Mutational analysis of a minibinder against a Fusobacteriales divergent AAA domain protein

The target is a divergent AAA domain protein from Fusobacteriales, possibly a single domain of it.

Target sequence: MNNRIKFLVSSSENQYLERKSARIEPLDILKHLVAFANADGGSLVIGVEDNGEVTGFNTSKAHKIEEFKNISLVKLKDTPLLAKYEIFDVKNKNKEEDKILVISVEPVYDKVIKSYDNNVYF

Starting binder sequence: SQLDEQDLEGLSPEERERARRRRLYRRLRQLKARYKENRENGTLSPEERAQVRRQIIRIVFELA

Co-folded model of the target and the binder:
């Protein structure tokens, strides 16, 4: 297992790393990305449970990787949020080939990053 | 004039929501200004930085 993958799966969650099941609604990741951008940046790992268990994208009721990527690219395209998307091949908890998605967000200090729900100027 | 919350009762649901979001964004701008000042001048302790971060996260989640 790649050292970066070991860090992403095994490290304790902190202000710079969040783990989420691929079963969560893709729209729900936006608040995490917006929060990272408004604070100190961070990474969101999708396909790994809070306890570090790798459930990936092949588990029952998981959403597709493309749904997570598409929701952030579409809903946040007009913001100065900078995100990097990485897909890693992993073994899941059932010892089967699977994937995880990592979304890393750079901080934005000079502007407030707004959610997609507030596109209207005040 | 009266308190902002009392004035809000005469507004449509849409107008009340805009007022709520405007207040939250104003507070968020204030918190981010503290982060920018800290980056430039080191004005926050590590604990204070963590507290500001928590407040930023809370506001972002309220706006979601």
């Amino acid at each position: 297992m790649n050292n970066r993958i070991k860090f992403l799966v095994s490290s304790s969650e902190n202000q710079y790393l969040e783990r989420k099941s691929a079963r969560i609604e893709p729209l729900d990741i936006l608040k995490h990305l917006v929060a990272f951008a408004n604070a100190d940046g961070g990474s969101l790992v999708i396909g790994v449970e809070d306890n570090g268990e790798v459930t990936g994208f092949n588990t029952s009721k998981a959403h597709k990787i493309e749904e997570f990527k598409n929701i952030s690219l579409v809903k946040l395209k007009d913001t100065p949020l900078l995100a990097k998307y990485e897909i890693f091949d992993v073994k899941n908890k059932n010892k089967e080939e699977d994937k995880i998605l990592v979304i890393s967000v750079e901080p934005v200090y000079d502007k407030v990053i707004k959610s997609y729900d507030n596109n209207v100027y005040f | 004039s009266q308190l902002d919350e009392q004035d809000l009762e005469g507004l449509s649901p849409e107008e009340r929501e805009r007022a709520r979001r405007r207040r939250l964004y104003r507070r968020l701008r204030q918190l981010k200004a503290r982060y920018k000042e800290n980056r430039e001048n080191g004005t926050l302790s590590p604990e204070e930085r963590a507290q500001v971060r928590r407040q930023i996260i809370r506001i972002v989640f309220e706006l979601a």

All structures are models, and whether a mutation strengthens, weakens or maintains binding is computed rather than measured.

The mutant R21N+Y25F+K32L greatly underperforms the starting design, the initial baseline, in silico and cannot be placed reliably on the target. In binder helix 2, R21 only grazes target N118, Y25 hydrogen-bonds to it, and K32 hydrogen-bonds to target N38, V108 and K111. Phenylalanine and leucine side chains cannot form these bonds, but the individual effects are not separated here.

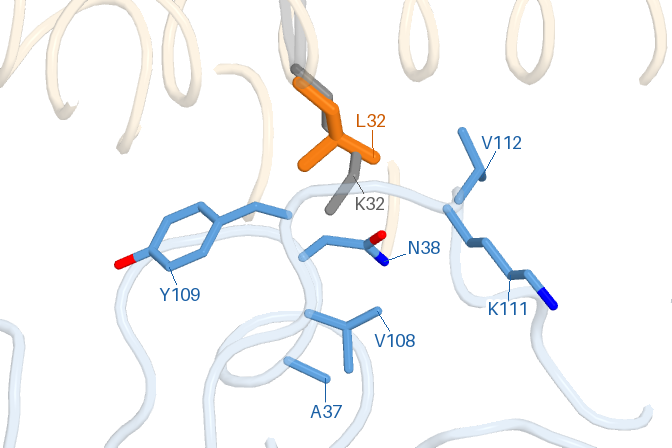
K32L overlaid on the baseline pose near target N38, V108 and K111, with the old side chain gray, the new one orange and target residues blue. These views use one predicted model apiece and draw its polar contacts as dashes; only those that persist from model to model count as bonds in the text.

R21L+Y35K+R39M is predicted to bind far more weakly, with no dependable binding mode. In the baseline, binder Y35 lies against target A39 and D40, and binder R39 against target Y109. Disturbing this contact between helix 2 and the target loops may explain the loss.

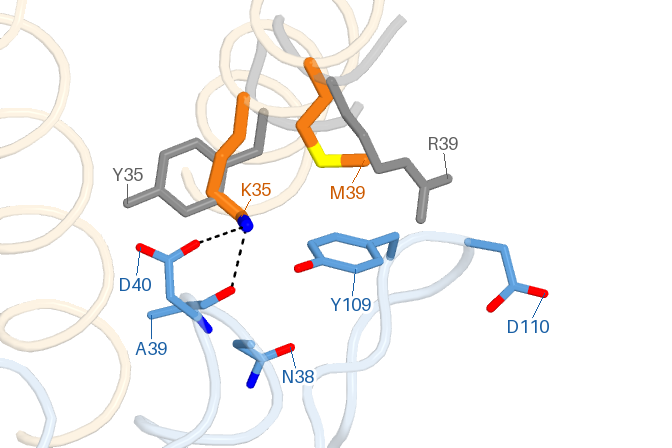
Y35K+R39M beside target A39, D40 and Y109.

R53Q is predicted to destabilize the complex severely, leaving its geometry uncertain. From helix 3, binder R53 hydrogen-bonds to the backbone of target Q15 and rests against Q15 and A39. In this sequence background, the shorter, neutral glutamine apparently cannot take over that role.

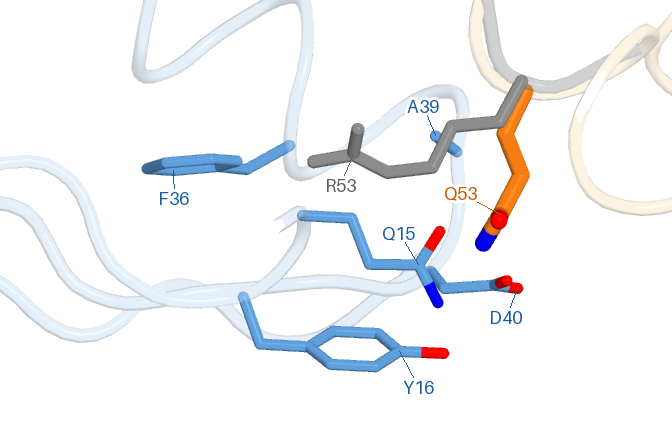
R53Q overlaid on the baseline pose near target Q15, Y16 and A39.

K32L alone underperforms heavily in silico and yields no reliable pose. The lysine amine donates hydrogen bonds to the backbone of target N38, V108 and K111, a polar site that leucine presumably cannot satisfy. This mutation would suffice to account for the result of R21N+Y25F+K32L.

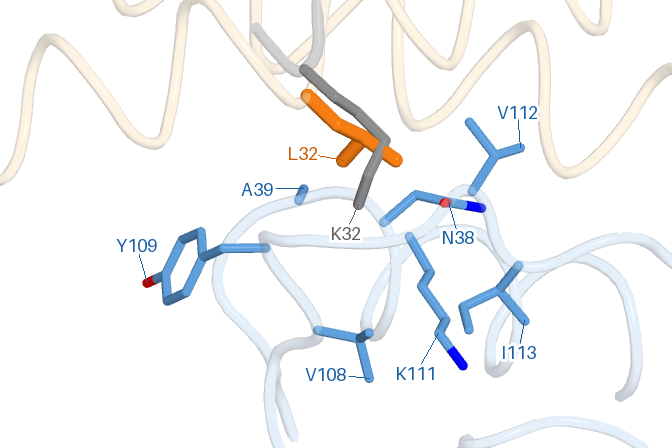
K32L overlaid on the baseline pose near target N38, V108, K111 and V112.

For D7N+Y35R+T43S, predicted binding is much weaker and the pose is unresolved. Binder D7, in helix 1, and T43, in a loop, make no persistent target contact. Suspicion therefore falls on replacing the binder Y35 ring, which covers target A39 and D40, with a flexible cation.

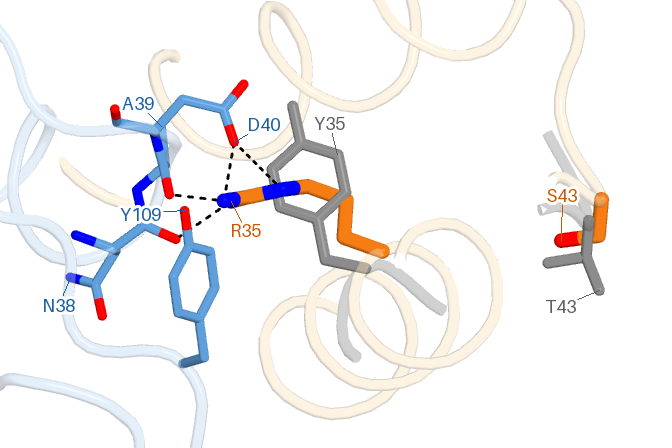
Y35R+T43S with target N38, A39, D40 and Y109.

R21L+V60M+L63A underperforms by a wide margin in silico, without a credible placement. Binder R21 and L63 only brush the target, whereas V60, in helix 3, nestles against the target helix at K31, V34, A35 and N38. Methionine may be too long for that site, although its effect is not isolated.

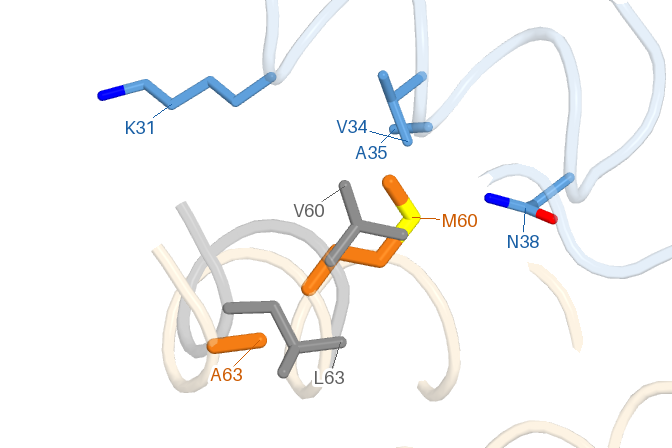
V60M+L63A overlaid on the baseline pose near target K31, V34, A35 and N38.

F61L leaves predicted binding essentially unchanged and is not adopted. The ring's contacts with target K31 and H32 disappear, and the binder shifts. It loses some contacts with target N38 and V112 but gains others with Y109, V120 and F122, which may compensate.

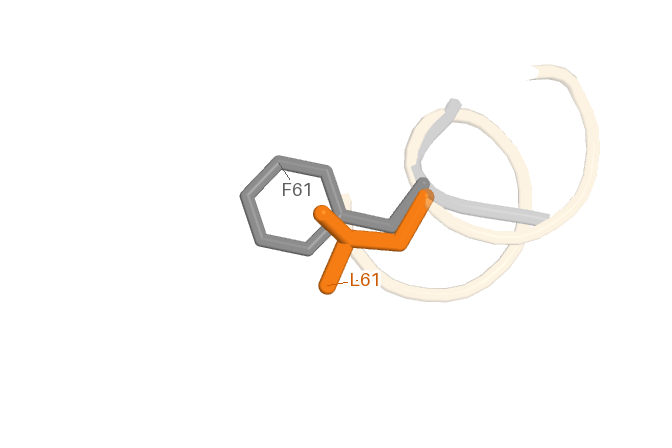
F61L, with the baseline binder overlaid on the new pose and no target residue near enough to draw.

V60Q is predicted to bind far more weakly, and no clear pose emerges. Like methionine, glutamine is longer than valine and lacks its β-branch, so it plausibly crowds the target helix around V34, A35 and N38.

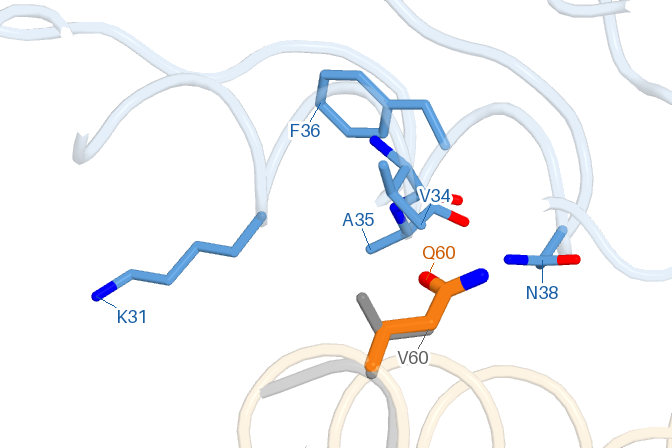
V60Q overlaid on the baseline pose near target K31, V34, A35 and N38.

Strong destabilization is predicted for L28T+R39W+L63E, whose placement is uncertain. Threonine offers less hydrophobic surface than binder L28 presents to target V112, tryptophan adds bulk beside target Y109, and glutamate puts a charge near target S115. Any of these could contribute.

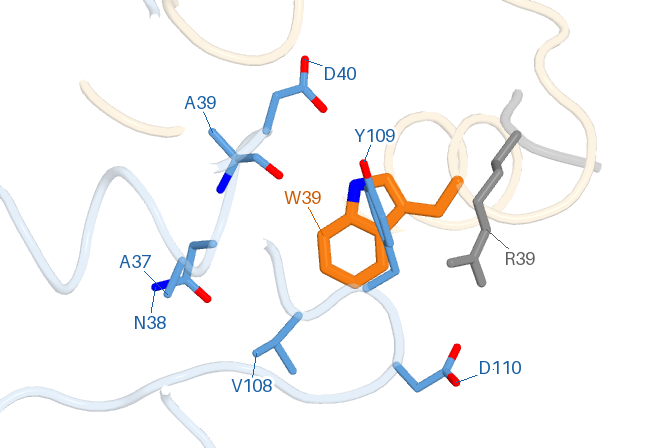
R39W overlaid on the baseline pose near target D40, Y109 and D110.

R18M+K32R+K36E falls far below the baseline in silico and lacks a trustworthy pose. Binder R18 has no lasting target contact. Arginine keeps the charge of binder K32 but may fit its backbone site poorly, while K36E turns a salt bridge with target D110 into a likely repulsion.

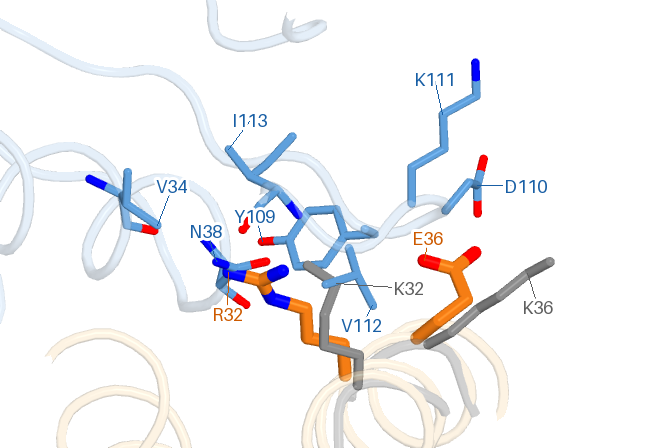
K32R+K36E overlaid on the baseline pose near target N38, D110 and K111.

Y35Q+V60T+F61L is predicted to bind more tightly and becomes the baseline. Binder Q35 hydrogen-bonds to the backbone of target A39. Binder T60, similar in shape to valine, stays against target V34 and A35 and adds a hydrogen bond to N38, while binder L61 meets target K31, H32 and A35. Elsewhere, binder R53 gains contacts with target Y16 and G41, and binder K32 loses some with target N38. Because F61L alone is neutral, the new polar groups probably contribute, but neither is tested separately.

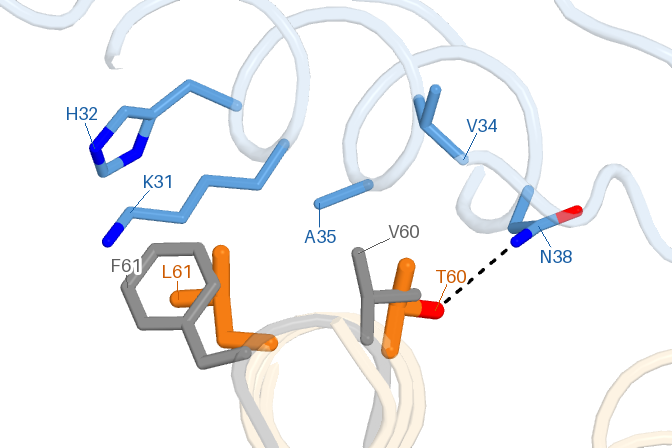
V60T+F61L against target K31, H32, V34, A35 and N38.

L28Y greatly underperforms the new baseline in silico, with no well-defined complex. Binder L28, in helix 2, makes an aliphatic contact with target V112, where a larger, rigid phenol ring may not fit.

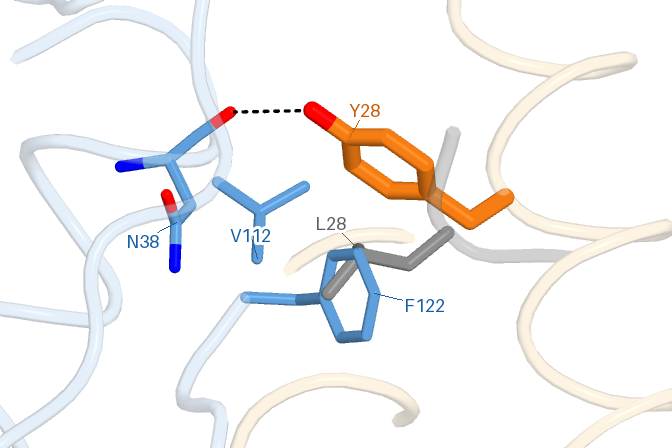
L28Y beside target N38, V112 and F122.

With K36Y, the complex is predicted to be far less stable and cannot be modelled reliably. Binder K36 has no consistent target contact in this baseline, so the contacts do not explain the result.

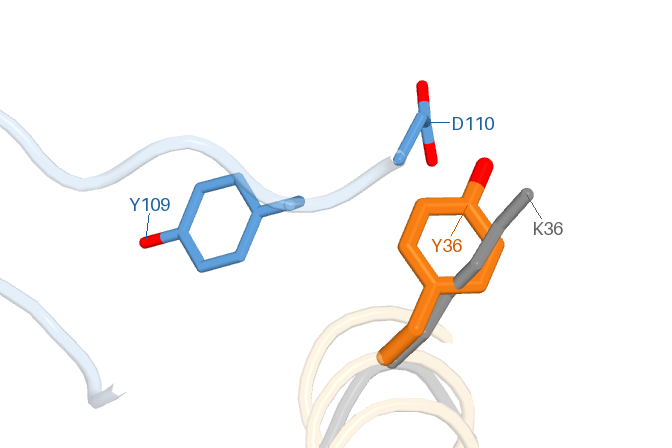
K36Y overlaid on the baseline pose near target Y109 and D110.

Y25L is expected to bind much more weakly, and its pose is undetermined. The ring of binder Y25 spans target V112 and K114, a surface that the shorter leucine probably covers less well.

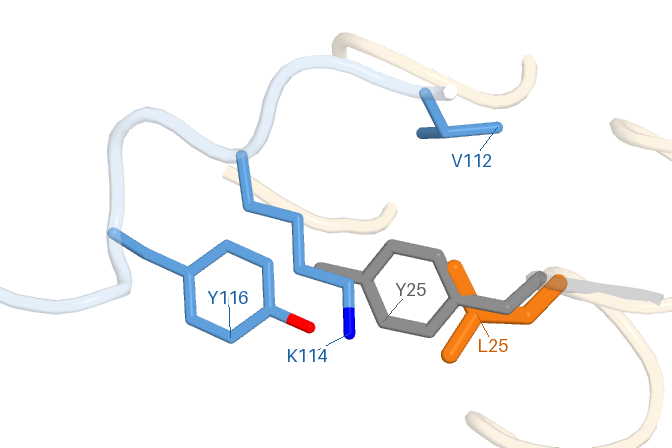
Y25L overlaid on the baseline pose near target V112, K114 and Y116.

R39H outperforms the baseline in silico and is carried forward. Histidine, like arginine, lies against target Y109. Nearby, binder Q35 gains contact with that tyrosine and moves its hydrogen bond from the backbone of target A39 to that of N38, which binder K32 again rests against. The compact imidazole may let helix 2 settle more closely onto these residues.

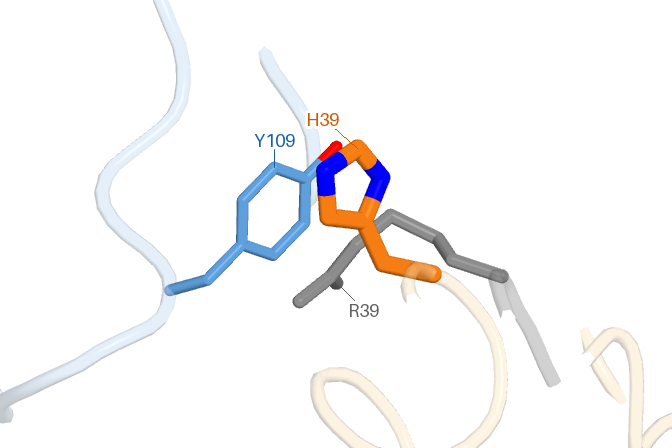
R39H against target Y109.

T60R is predicted to destabilize the complex sharply, leaving no convincing pose. Arginine removes the hydroxyl that bonds to target N38 and is probably too large for the space over target V34 and A35, consistent with the methionine and glutamine mutants.

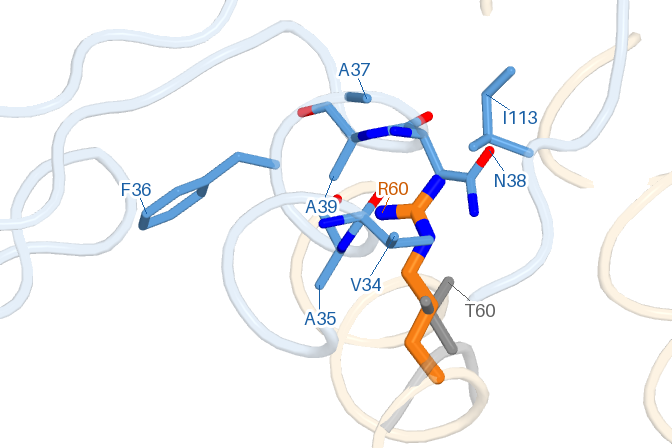
T60R overlaid on the baseline pose near target V34, A35 and N38.

Far weaker binding is computed for K32L+R53Y+A64G, again without a settled placement. Tyrosine is unlikely to reproduce the bonds from binder R53 to the backbone of target Q15, A39 and G41, and glycine removes the methyl group near target K31. Since K32L is damaging by itself in the starting design, the cost of the other mutations is unknown.

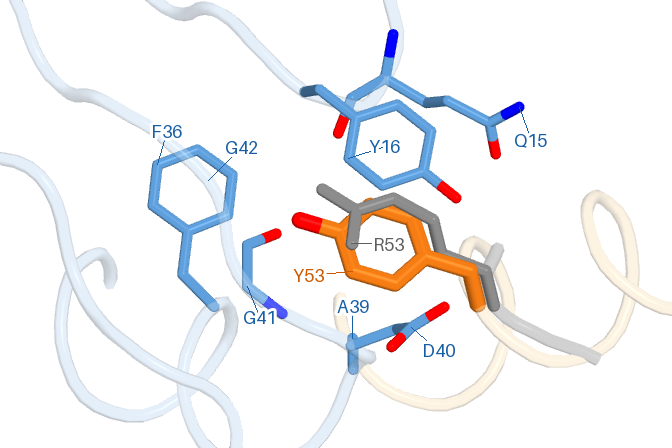
R53Y overlaid on the baseline pose near target Q15, Y16, A39 and G41.

I57G underperforms drastically in silico and has no dependable pose. Binder I57, in helix 3, covers target A35 and A39. Glycine removes that hydrophobic contact and may also loosen the helix.

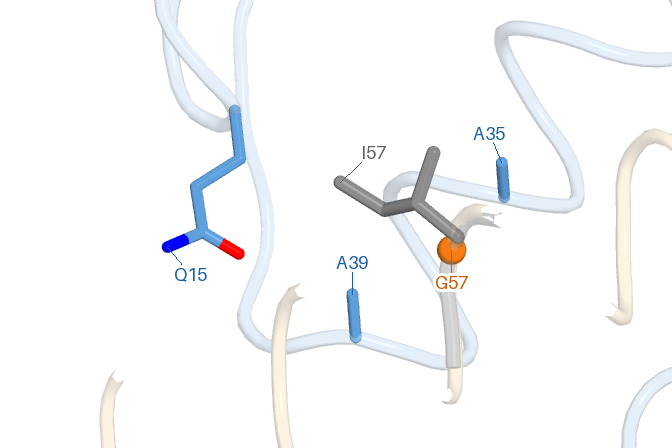
I57G beside target Q15, A35 and A39.

R53Q, applied to the current baseline, is predicted to stabilize the complex and is retained. Binder Q53 hydrogen-bonds to the backbone of target Q15, D40 and G41, exchanging arginine's bond to A39 for one to D40. Binder R54 now reaches target Q15, and binder I57 trades target A39 for F36. An amide both donates and accepts hydrogen bonds, which may suit this loop backbone. The same mutation is strongly unfavorable in the starting design, so the intervening mutations presumably position glutamine to use the site.

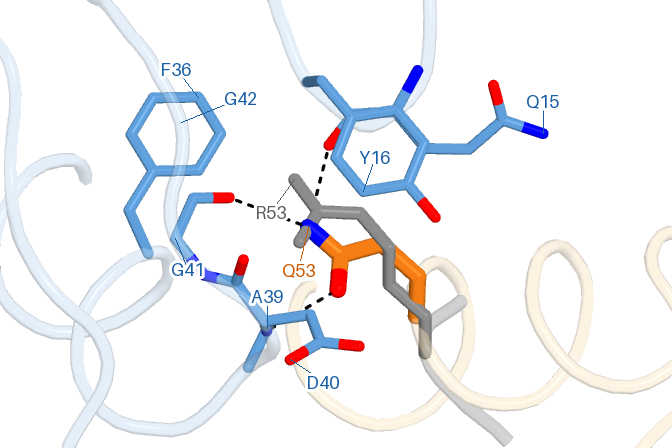
R53Q among target Q15, Y16, A39, D40 and G41.

The best design overall carries Y35Q+R39H+R53Q+V60T+F61L. It is predicted to bind far more tightly than the starting design, and its interface is modelled with confidence.

Final binder sequence: SQLDEQDLEGLSPEERERARRRRLYRRLRQLKARQKENHENGTLSPEERAQVQRQIIRITLELA

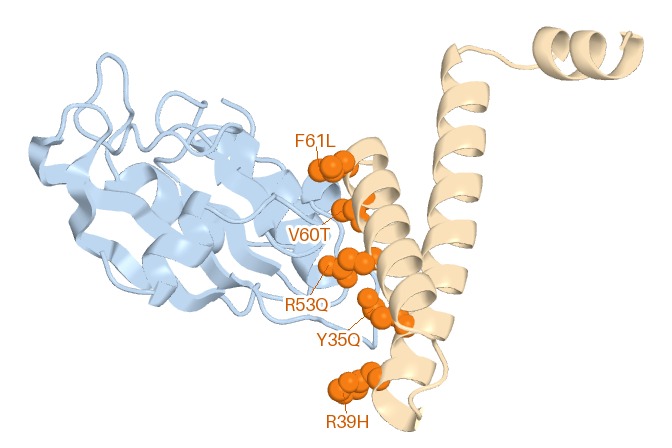
The final complex, with the target pale blue, the binder pale orange and side chains that differ from the start as orange spheres.

The predictions favor a binder whose helices 2 and 3 offer polar side chains to the target's exposed backbone. Binder position 32 calls for lysine to engage target N38, V108 and K111. In the best design, glutamine at binder position 35 bonds to target A39, and glutamine at 53 to target Q15, D40 and G41, the latter helping only in the improved background. Against the target helix from K31 to N38, the favored binder residues are a small, β-branched T60 and hydrophobic I57 and L61. Binder Y25 and L28 supply aromatic and aliphatic cover for target V112, and binder H39 suits target Y109.

The predictions disfavor long side chains at binder position 60, leucine at 25 or 32, tyrosine at 28 or 36, and glycine at 57. Positive charge at binder position 35 also appears unfavorable, although that evidence comes only from combined mutations.